# Side-chain replacements in a nanobody against a Fic-like domain protein

The target is the Filamentation induced by cAMP protein Fic-like C-terminal domain-containing protein from Marinagarivorans cellulosilyticus.

Target sequence: MNRLRKVKALRPQVRALIGELAKQEPLLREELQSRLNLSDRKSFRERYLKPAVSLDLIEMTAPEKPRSRSQRYRLTPAGRKLLG

Starting nanobody, numbered sequentially along the chain: EVQLLESGGGLVQAGDSLRLSCAASGRTDSLPAMGWFRQAPGKEREFVAAIILITGKTYYADSVKGRFTISRDNAKNTVYLQMNSLKPEDTAIYYCAATNDSVKANLKHESDVNYWGQGTQVTVSS

Predicted starting complex, target first:
């Protein structure tokens, strides 16, 4: 399947999030939220972060410490492959 | 709307293999995930396996890890469940499942499922 078609099928929020990580990774949650110009933490988590993690496009760098303030996010191998 | 059509069930002996197929039709172009649940007589329907359609990431119930493999053919909108080393305890009706919600893409719980197939019987004799 064509990579561009797969990317265009993603929700705009998920597309925007993985696009920021393609520019620079890994990033803190707050850094990602700031780059997306989002002030509402709940909306960022529910509409951006959770779907991207659920689809296996991004991952925590330290999943054993899920609530760490130093937690960062990066593209998964599948996420990098999708973006090319 | 999405329709799921299962095939491949049957009666086999312990140690045998079977491959189940589930073809999706309708509005399938953005489905996040598909998977399989099963229901043995007298038990609740339980998660078996799931696959994230865009990435190929897979999830398995502990009871089937190492024996069952879920795979996909996105060109055909089809997922497969290869079931090896079958045991009598694998006897159940197997249901194809799909979600249209990207937050629930691992299909871990029955409540995450938006679309069900009709079910196909798998019977493993000792």
């Amino acid at each position: 399947m064509n990579r561009l078609r797969k990317v265009k099928a993603l929700r705009p929020q998920v597309r925007a999030l993985i696009g920021e990580l393609a520019k620079q990774e890994p990033l803190l949650r707050e850094e990602l939220q700031s780059r997306l110009n989002l002030s509402d933490r709940k909306s960022f988590r529910e509409r951006y972060l959770k779907p991207a993690v659920s689809l296996d496009l991004i991952e925590m760098t330290a999943p054993e410490k899920p609530r760490s303030r130093s937690q960062r996010y990066r593209l998964t191998p599948a996420g990098r492959k999708l973006l090319g | 709307e999405v329709q799921l059509l299962e095939s491949g069930g049957g009666l086999v002996q312990a140690g045998d293999s079977l491959r189940l197929s589930c073809a999706a039709s309708g509005r399938t172009d953005s489905l996040p995930a598909m998977g399989w649940f099963r229901q043995a007589p007298g038990k609740e329907r339980e998660f078996v396996a799931a696959i994230i359609l865009i990435t190929g990431k897979t999830y398995y119930a502990d009871s089937v890890k190492g024996r069952f493999t879920i795979s996909r053919d996105n060109a055909k909108n089809t997922v497969y469940l290869q079931m090896n080393s079958l045991k009598p305890e694998d006897t159940a009706i197997y249901y194809c499942a799909a979600t249209n919600d990207s937050v629930k893409a691992n299909l871990k719980h029955e409540s995450d499922v938006n679309y069900w197939g009709q079910g196909t019987q798998v019977t493993v004799s000792s």

All structures and binding outcomes here come from computation, not from experiment.

## Round 1: p.Pro32Glu/p.Ser102Pro/p.Asn106Thr

In the nanobody's CDR1, Pro32 grazes target Leu55. In CDR3, Ser102 hydrogen-bonds to target Arg11 and Ser54 and rests on Leu55, while Asn106 brushes target Ser54. The three replacements together leave predicted binding about level, so the start remains the working design.

Glu32 and Pro102 both pack against the target, but proline cannot form the side-chain hydrogen bond to target Arg11. Gains and losses may cancel.

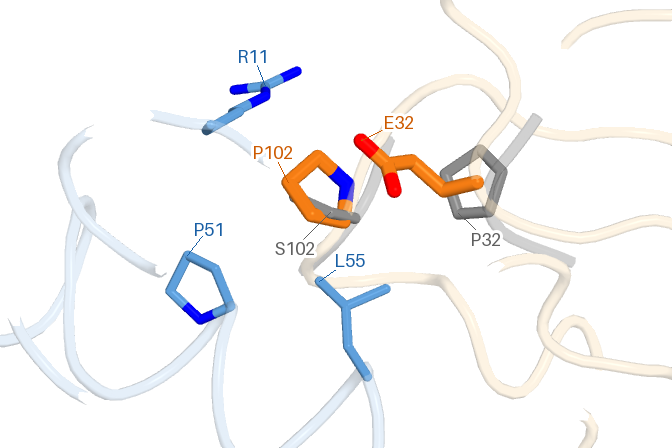
The p.Ser102Pro/p.Pro32Glu replacements, with old side chains gray, new ones orange, and target Arg11, Pro51 and Leu55 blue. These views use one predicted model apiece and draw its polar contacts as dashes; the description keeps to bonds found in a majority of the models.

## Round 2: p.Asn106Ser

Asn106, on the fringe of target Ser54, shrinks to serine. The variant is more likely to bind, by the model, and becomes the working design.

Ser106 has no lasting contact with the target, so its contacts do not explain the gain.

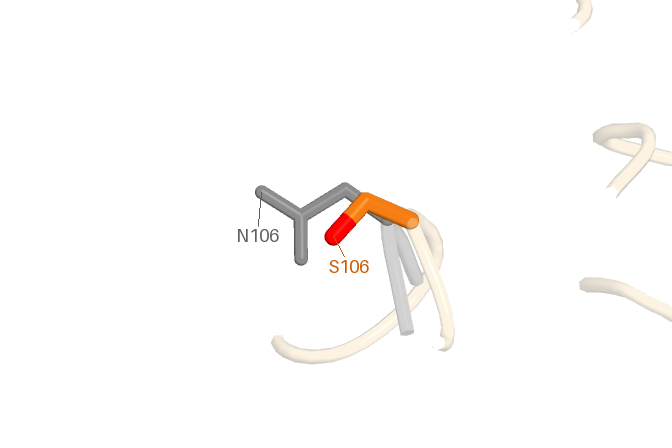
The p.Asn106Ser site, with no target residue near enough to draw.

## Round 3: p.Lys57Ile

Lys57 in CDR2 lies against target Asp56. Isoleucine here is predicted to destabilize the complex severely, and lysine stays.

The nanobody can no longer be placed with confidence. A flexible, positive side chain probably suits the neighboring carboxylate much better than a branched hydrocarbon does.

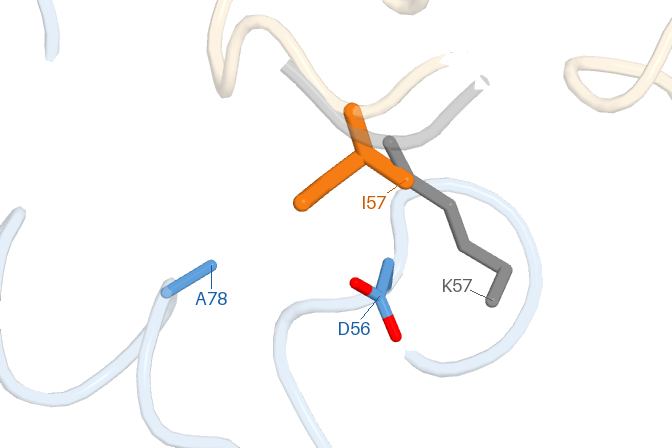
The p.Lys57Ile replacement beside target Asp56 and Ala78.

## Round 4: p.Ser30Thr/p.Ile54Tyr/p.Val103Pro

Ser30 in CDR1 skims target Ala9, and Ile54 in CDR2 nestles among target Lys6, Leu10, Leu55 and Leu82. Val103 in CDR3 covers target Lys50 and Pro51, with a backbone hydrogen bond to Ser54. By the model, this variant is far less likely to bind, and it is dropped.

No reliable pose emerges. Tyrosine may overfill the leucine-lined site, or proline may disturb backbone bonding in CDR3, but the effects cannot be separated.

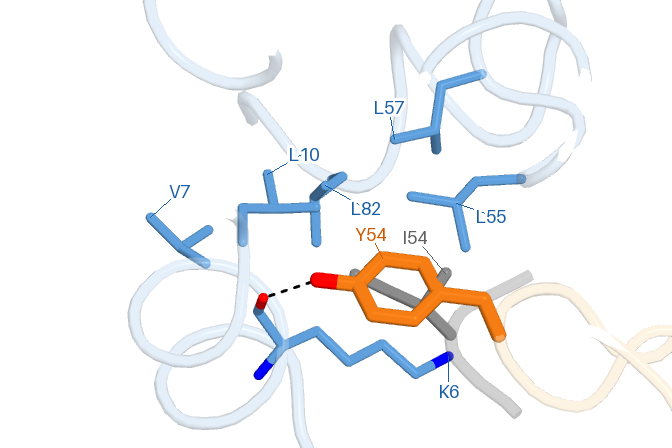
The p.Ile54Tyr replacement among target Lys6, Val7, Leu10, Leu55, Leu57 and Leu82.

## Round 5: p.Ser102Val/p.Ala105Val

In the working design, Ser102 sits against target Pro51 and Leu55, and both it and its CDR3 neighbor Ala105 make backbone hydrogen bonds to target Ser54. With two valines, the predicted stability of the complex hardly moves, and neither is kept.

Val102 adds packing against target Arg11, but nanobody residues 103 and 105 lose their bonds to target Ser54. It looks like an even trade.

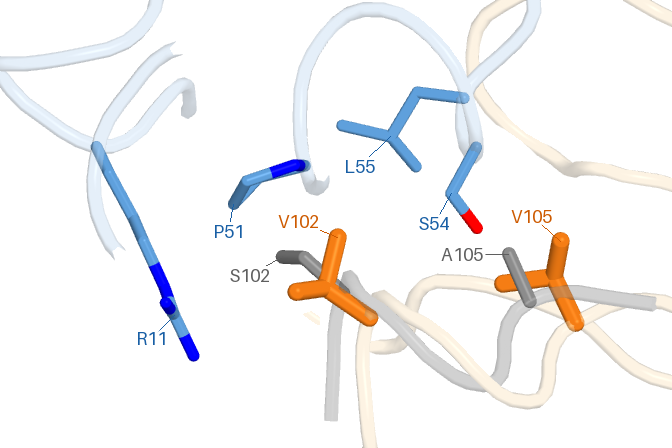
The p.Ser102Val/p.Ala105Val pair with target Arg11, Pro51, Ser54 and Leu55.

## Round 6: p.Ile54Leu/p.Thr55Lys/p.Ser102Tyr

Ile54 occupies the target's leucine cluster, and Ser102 meets target Pro51 and Leu55. Thr55 in CDR2 hydrogen-bonds to the target's Leu55 backbone and touches its Asp56, Leu57 and Ala78. The combination is predicted to destabilize the complex greatly and is set aside.

The binding geometry becomes uncertain. Lysine is unlikely to reproduce threonine's short-range bond and tyrosine may crowd its site, though any of the three could contribute.

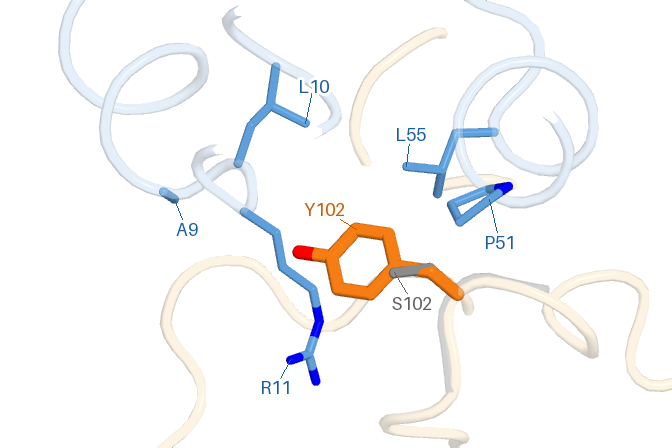
The p.Ser102Tyr replacement, overlaid on the earlier pose, near target Ala9, Leu10, Arg11, Pro51 and Leu55.

## Round 7: p.Ser102Asp/p.Ala105Val

Ser102 and Ala105, both bonded through their backbones to target Ser54, become aspartate and valine. This pair is predicted to stabilize the complex and joins the working design.

Both backbone bonds go, but Asp102 forms a salt bridge with target Arg11, and Val105 leans on target Ser54. A close approach between framework Arg72 and target Lys6, both positive, also disappears. The round 5 variant differs only in having valine at 102, which points to the aspartate and its charge pairing.

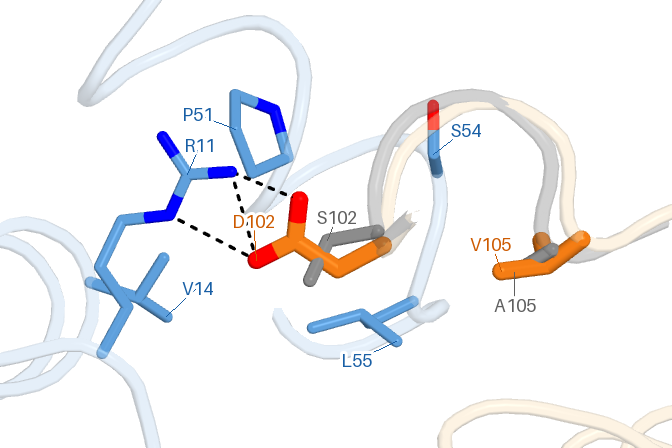
The p.Ser102Asp/p.Ala105Val pair with target Arg11, Val14, Pro51, Ser54 and Leu55.

## Round 8: p.Asp29Met/p.Pro32Arg

In CDR1, Asp29 only just reaches target Ala9, as Pro32 does target Leu55. Replacing both makes the nanobody more likely to bind, by the model, and both changes carry forward.

Met29 lightly touches target Met1, Arg5 and Ala9. Arg32 hydrogen-bonds to the target's Ala9 backbone and lies against its Leu55, while Asp102 gains packing against target Arg11. These contacts apparently outweigh two like-charge approaches: Arg32 near target Arg11, and Arg72 again near target Lys6.

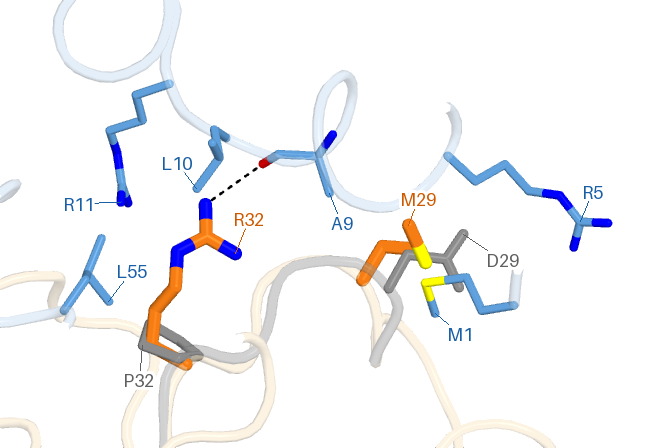
The p.Pro32Arg/p.Asp29Met pair facing target Met1, Arg5, Ala9, Leu10, Arg11 and Leu55.

## Round 9: p.Asn100Thr/p.Lys108Arg

In CDR3, Asn100 grazes target Arg11, and Lys108 has no steady partner on the target. The model finds the variant about as likely to bind, and the working design stands.

Thr100 makes a backbone hydrogen bond to target Arg11 without evident benefit, and Arg108 stays off the interface.

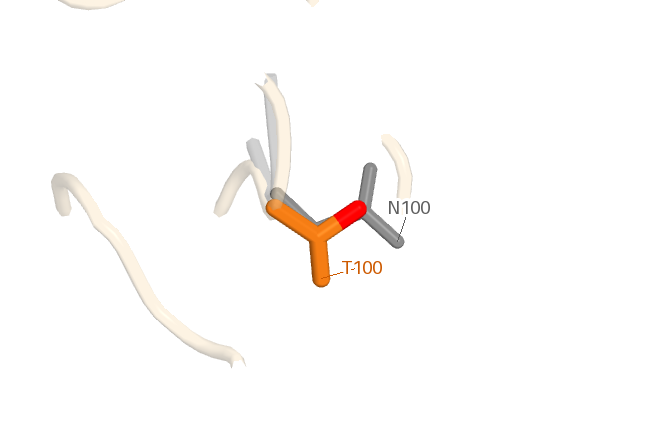
The p.Asn100Thr site, with no target residue drawn.

## Round 10: p.Asn100Thr

Asn100, at the edge of target Arg11, is now replaced alone. Predicted stability is essentially unchanged, so asparagine remains.

This time Thr100 merely brushes target Arg11, suggesting that the hydrogen bond of round 9 is marginal.

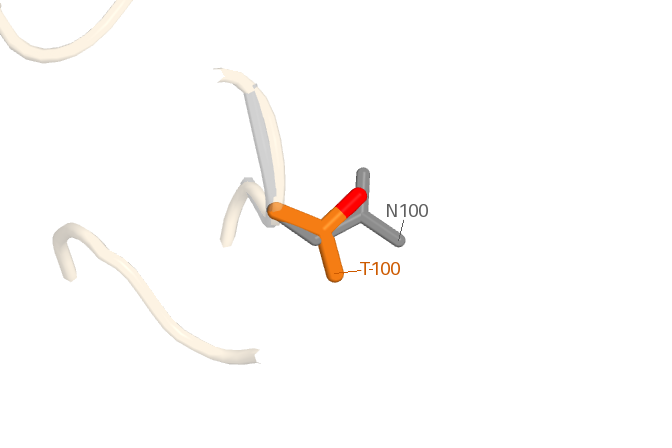
The single p.Asn100Thr replacement, with no target residue in drawing range.

## Round 11: p.Arg32Gln/p.Asp102Pro

Arg32 bonds to the backbone of target Ala9, and Asp102 pairs with target Arg11. With glutamine and proline the nanobody is less likely to bind, by the model, and the pair is discarded.

Gln32 keeps only a glancing contact with target Leu55. Pro102 preserves the packing but not the salt bridge. Losing the two polar links is the likely cost, in unknown proportions.

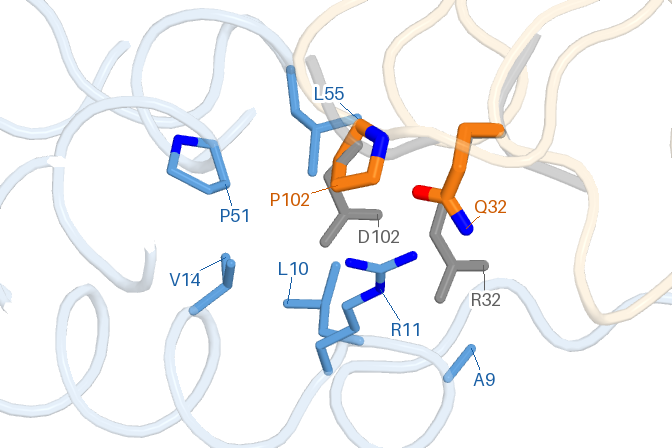
The p.Asp102Pro/p.Arg32Gln pair near target Ala9, Arg11, Pro51 and Leu55.

## Round 12: p.Met29Ser/p.Leu107Ile

Met29 skims target Met1, Arg5 and Ala9, whereas Leu107 in CDR3 makes no persistent target contact. The replacements are predicted to destabilize the complex and are not adopted.

Ser29 retains just a faint touch on target Ala9, Ile107 stays clear, and Asp102 loses its packing against target Pro51. Methionine's reach may matter, or isoleucine may shift CDR3.

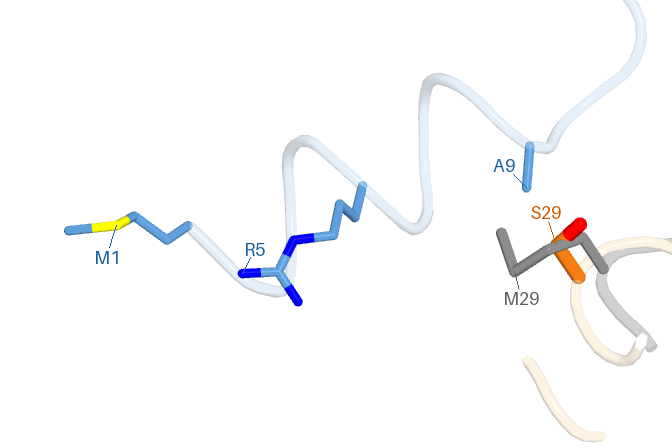
The p.Met29Ser replacement beside target Met1, Arg5 and Ala9.

## Round 13: p.Asp102Ile

Asp102 holds the salt bridge to target Arg11 and rests against target Pro51 and Leu55. Isoleucine alone makes binding far less likely, by the model, so aspartate stays.

There is no dependable pose to inspect. Lost charge is probably only part of the cause, since variants with valine or proline here still dock. Isoleucine's extra bulk may also fit poorly.

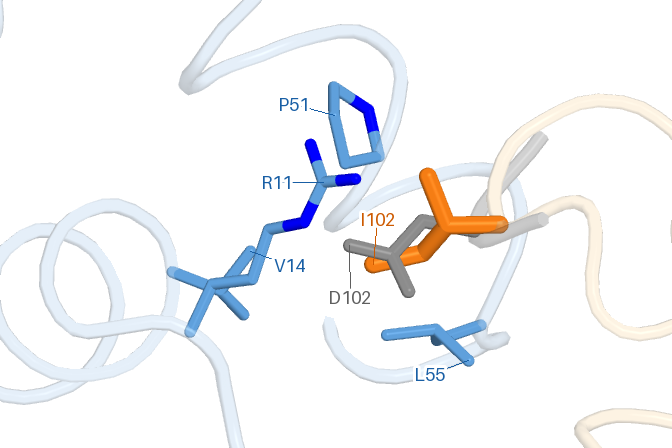
The p.Asp102Ile replacement among target Arg11, Val14, Pro51 and Leu55.

## Round 14: p.Met29Asp/p.Arg32Gly

Met29, lightly touching the target's N-terminal stretch, reverts to aspartate, and Arg32, which engages target Ala9 and Leu55, becomes glycine. A large destabilization of the complex is predicted, and the working design is retained.

The model settles on no convincing arrangement. Earlier designs accommodate Asp29, so suspicion falls on glycine, which removes the side chain and may loosen CDR1.

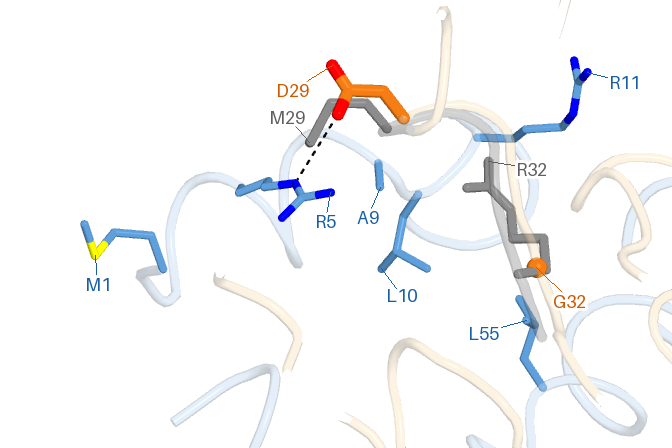
The p.Arg32Gly/p.Met29Asp pair facing target Met1, Arg5, Ala9, Leu10, Arg11 and Leu55.

## Round 15: p.Ile52Thr/p.Asp102Tyr/p.Val105Gln

Ile52 in CDR2 presses on target Leu55, Asp102 pairs with target Arg11, and Val105 meets target Ser54. The model makes this variant much less likely to bind, and it goes no further.

Its placement is unresolved. Two nonpolar contacts turn polar while a large ring displaces the salt-bridging acid, and each change could hurt.

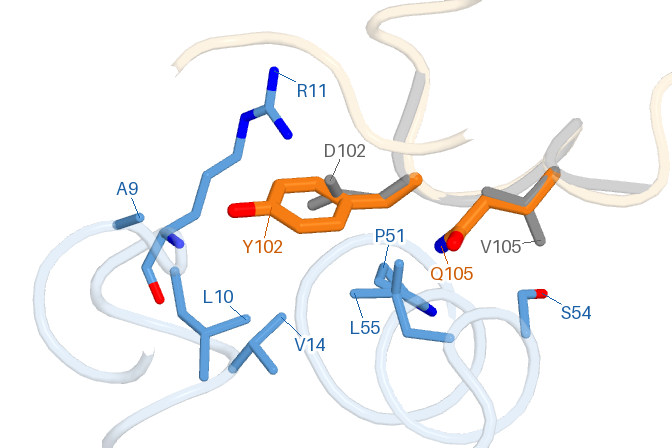
The p.Asp102Tyr/p.Val105Gln pair, overlaid on the earlier pose, near target Arg11, Pro51, Ser54 and Leu55.

## Round 16: p.Asp102Trp/p.Val103Trp

Asp102, at target Arg11, and Val103, over target Lys50 and Pro51, both become tryptophan. This is predicted to destabilize the complex sharply, and neither is kept.

No trustworthy contacts can be assigned. Two adjacent indoles probably ask too much room of this surface, besides sacrificing the salt bridge.

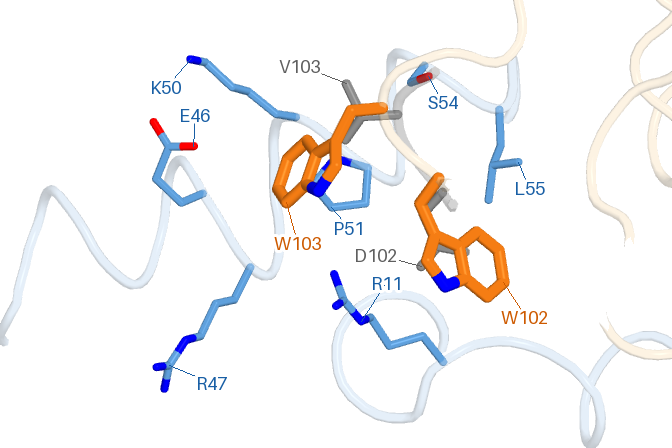
The p.Asp102Trp/p.Val103Trp pair with target Arg11, Glu46, Arg47, Lys50, Pro51, Ser54 and Leu55.

## Round 17: p.His109Ser

His109 in CDR3 has no consistent contact with the target. Serine is predicted neither to stabilize nor to destabilize the complex appreciably, and the working design is unchanged.

Ser109 also stays off the interface, which plausibly explains the indifference.

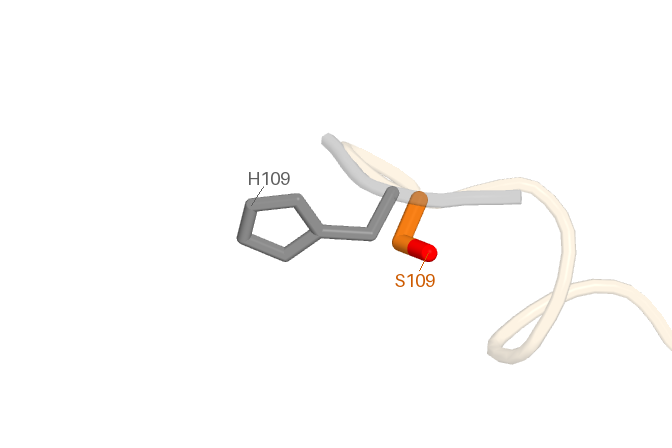
The p.His109Ser site, with no target residue close enough to show.

## Round 18: p.Arg32Trp/p.Asn100Thr/p.His109Ser

Arg32 contacts target Ala9 and Leu55 but sits near the positive target Arg11. Asn100 grazes that same arginine, and His109 has no steady target partner. Together the replacements are predicted to stabilize the complex, and all three are kept.

Trp32 spreads over target Ala9, Leu10 and Leu55, while Thr100 and Ser109 make no lasting contact. Met29 now packs against target Lys6, Ile54 against target Leu55, and Val103 regains its backbone bond to target Ser54. Asp102 loses some packing but keeps its salt bridge.

The other two replacements are each neutral alone, so tryptophan is the likeliest source of the gain. It appears to trade a hydrogen bond for broader nonpolar contact and relief from charge repulsion.

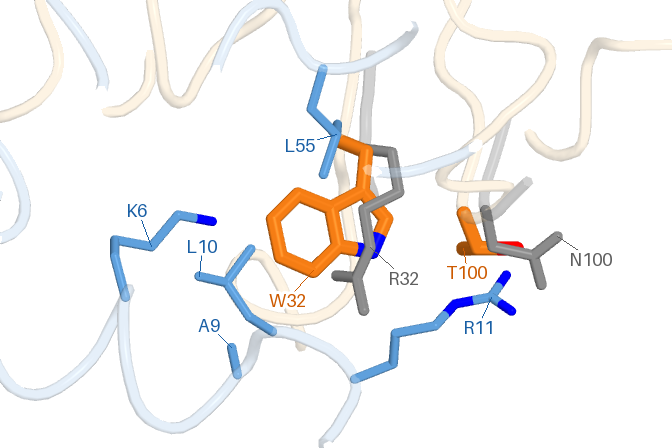
The p.Arg32Trp/p.Asn100Thr pair with target Lys6, Ala9, Leu10, Arg11 and Leu55.

## The final design and what the target wants

The round 18 design is the best overall. It has a confidently predicted interface and, by the model, is far more likely to bind than the start.

Final sequence: EVQLLESGGGLVQAGDSLRLSCAASGRTMSLWAMGWFRQAPGKEREFVAAIILITGKTYYADSVKGRFTISRDNAKNTVYLQMNSLKPEDTAIYYCAATTDDVKVSLKSESDVNYWGQGTQVTVSS

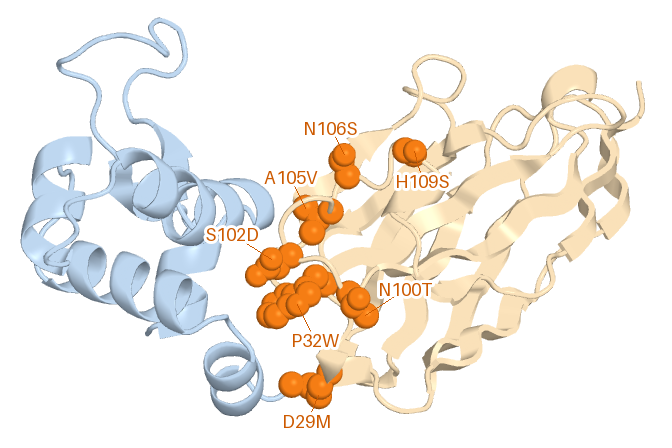
The whole final complex, with the target pale blue, the nanobody pale orange, and side chains that differ from the start as orange spheres.

The predictions favor a nonpolar core around target Leu55, supplied by nanobody Trp32, Ile52 and Ile54, with Trp32 and Ile54 also covering target Leu10. Met29 extends the contact along target Arg5 and Lys6. In CDR3, compact valines suit the neighboring target helix, Val103 over its Lys50 and Pro51 and Val105 against its Ser54.

Around that core, they favor matched polar partners: a small acid at nanobody position 102 for target Arg11, lysine at 57 beside target Asp56, and threonine at 55 to bond with the target backbone. Single replacements support positions 57 and 102 most directly. Nanobody positions 100, 108 and 109 tolerate the changes tried, and serine at 106 helps without a steady contact.

The predictions argue against isoleucine at nanobody positions 57 and 102. On the less direct evidence of combined replacements, they also disfavor aromatic rings at 54, 102 and 103, proline at 103, lysine at 55 and glycine at 32. The one place where an added large ring accompanies better predicted binding is position 32, where it can lie across the target's nonpolar patch.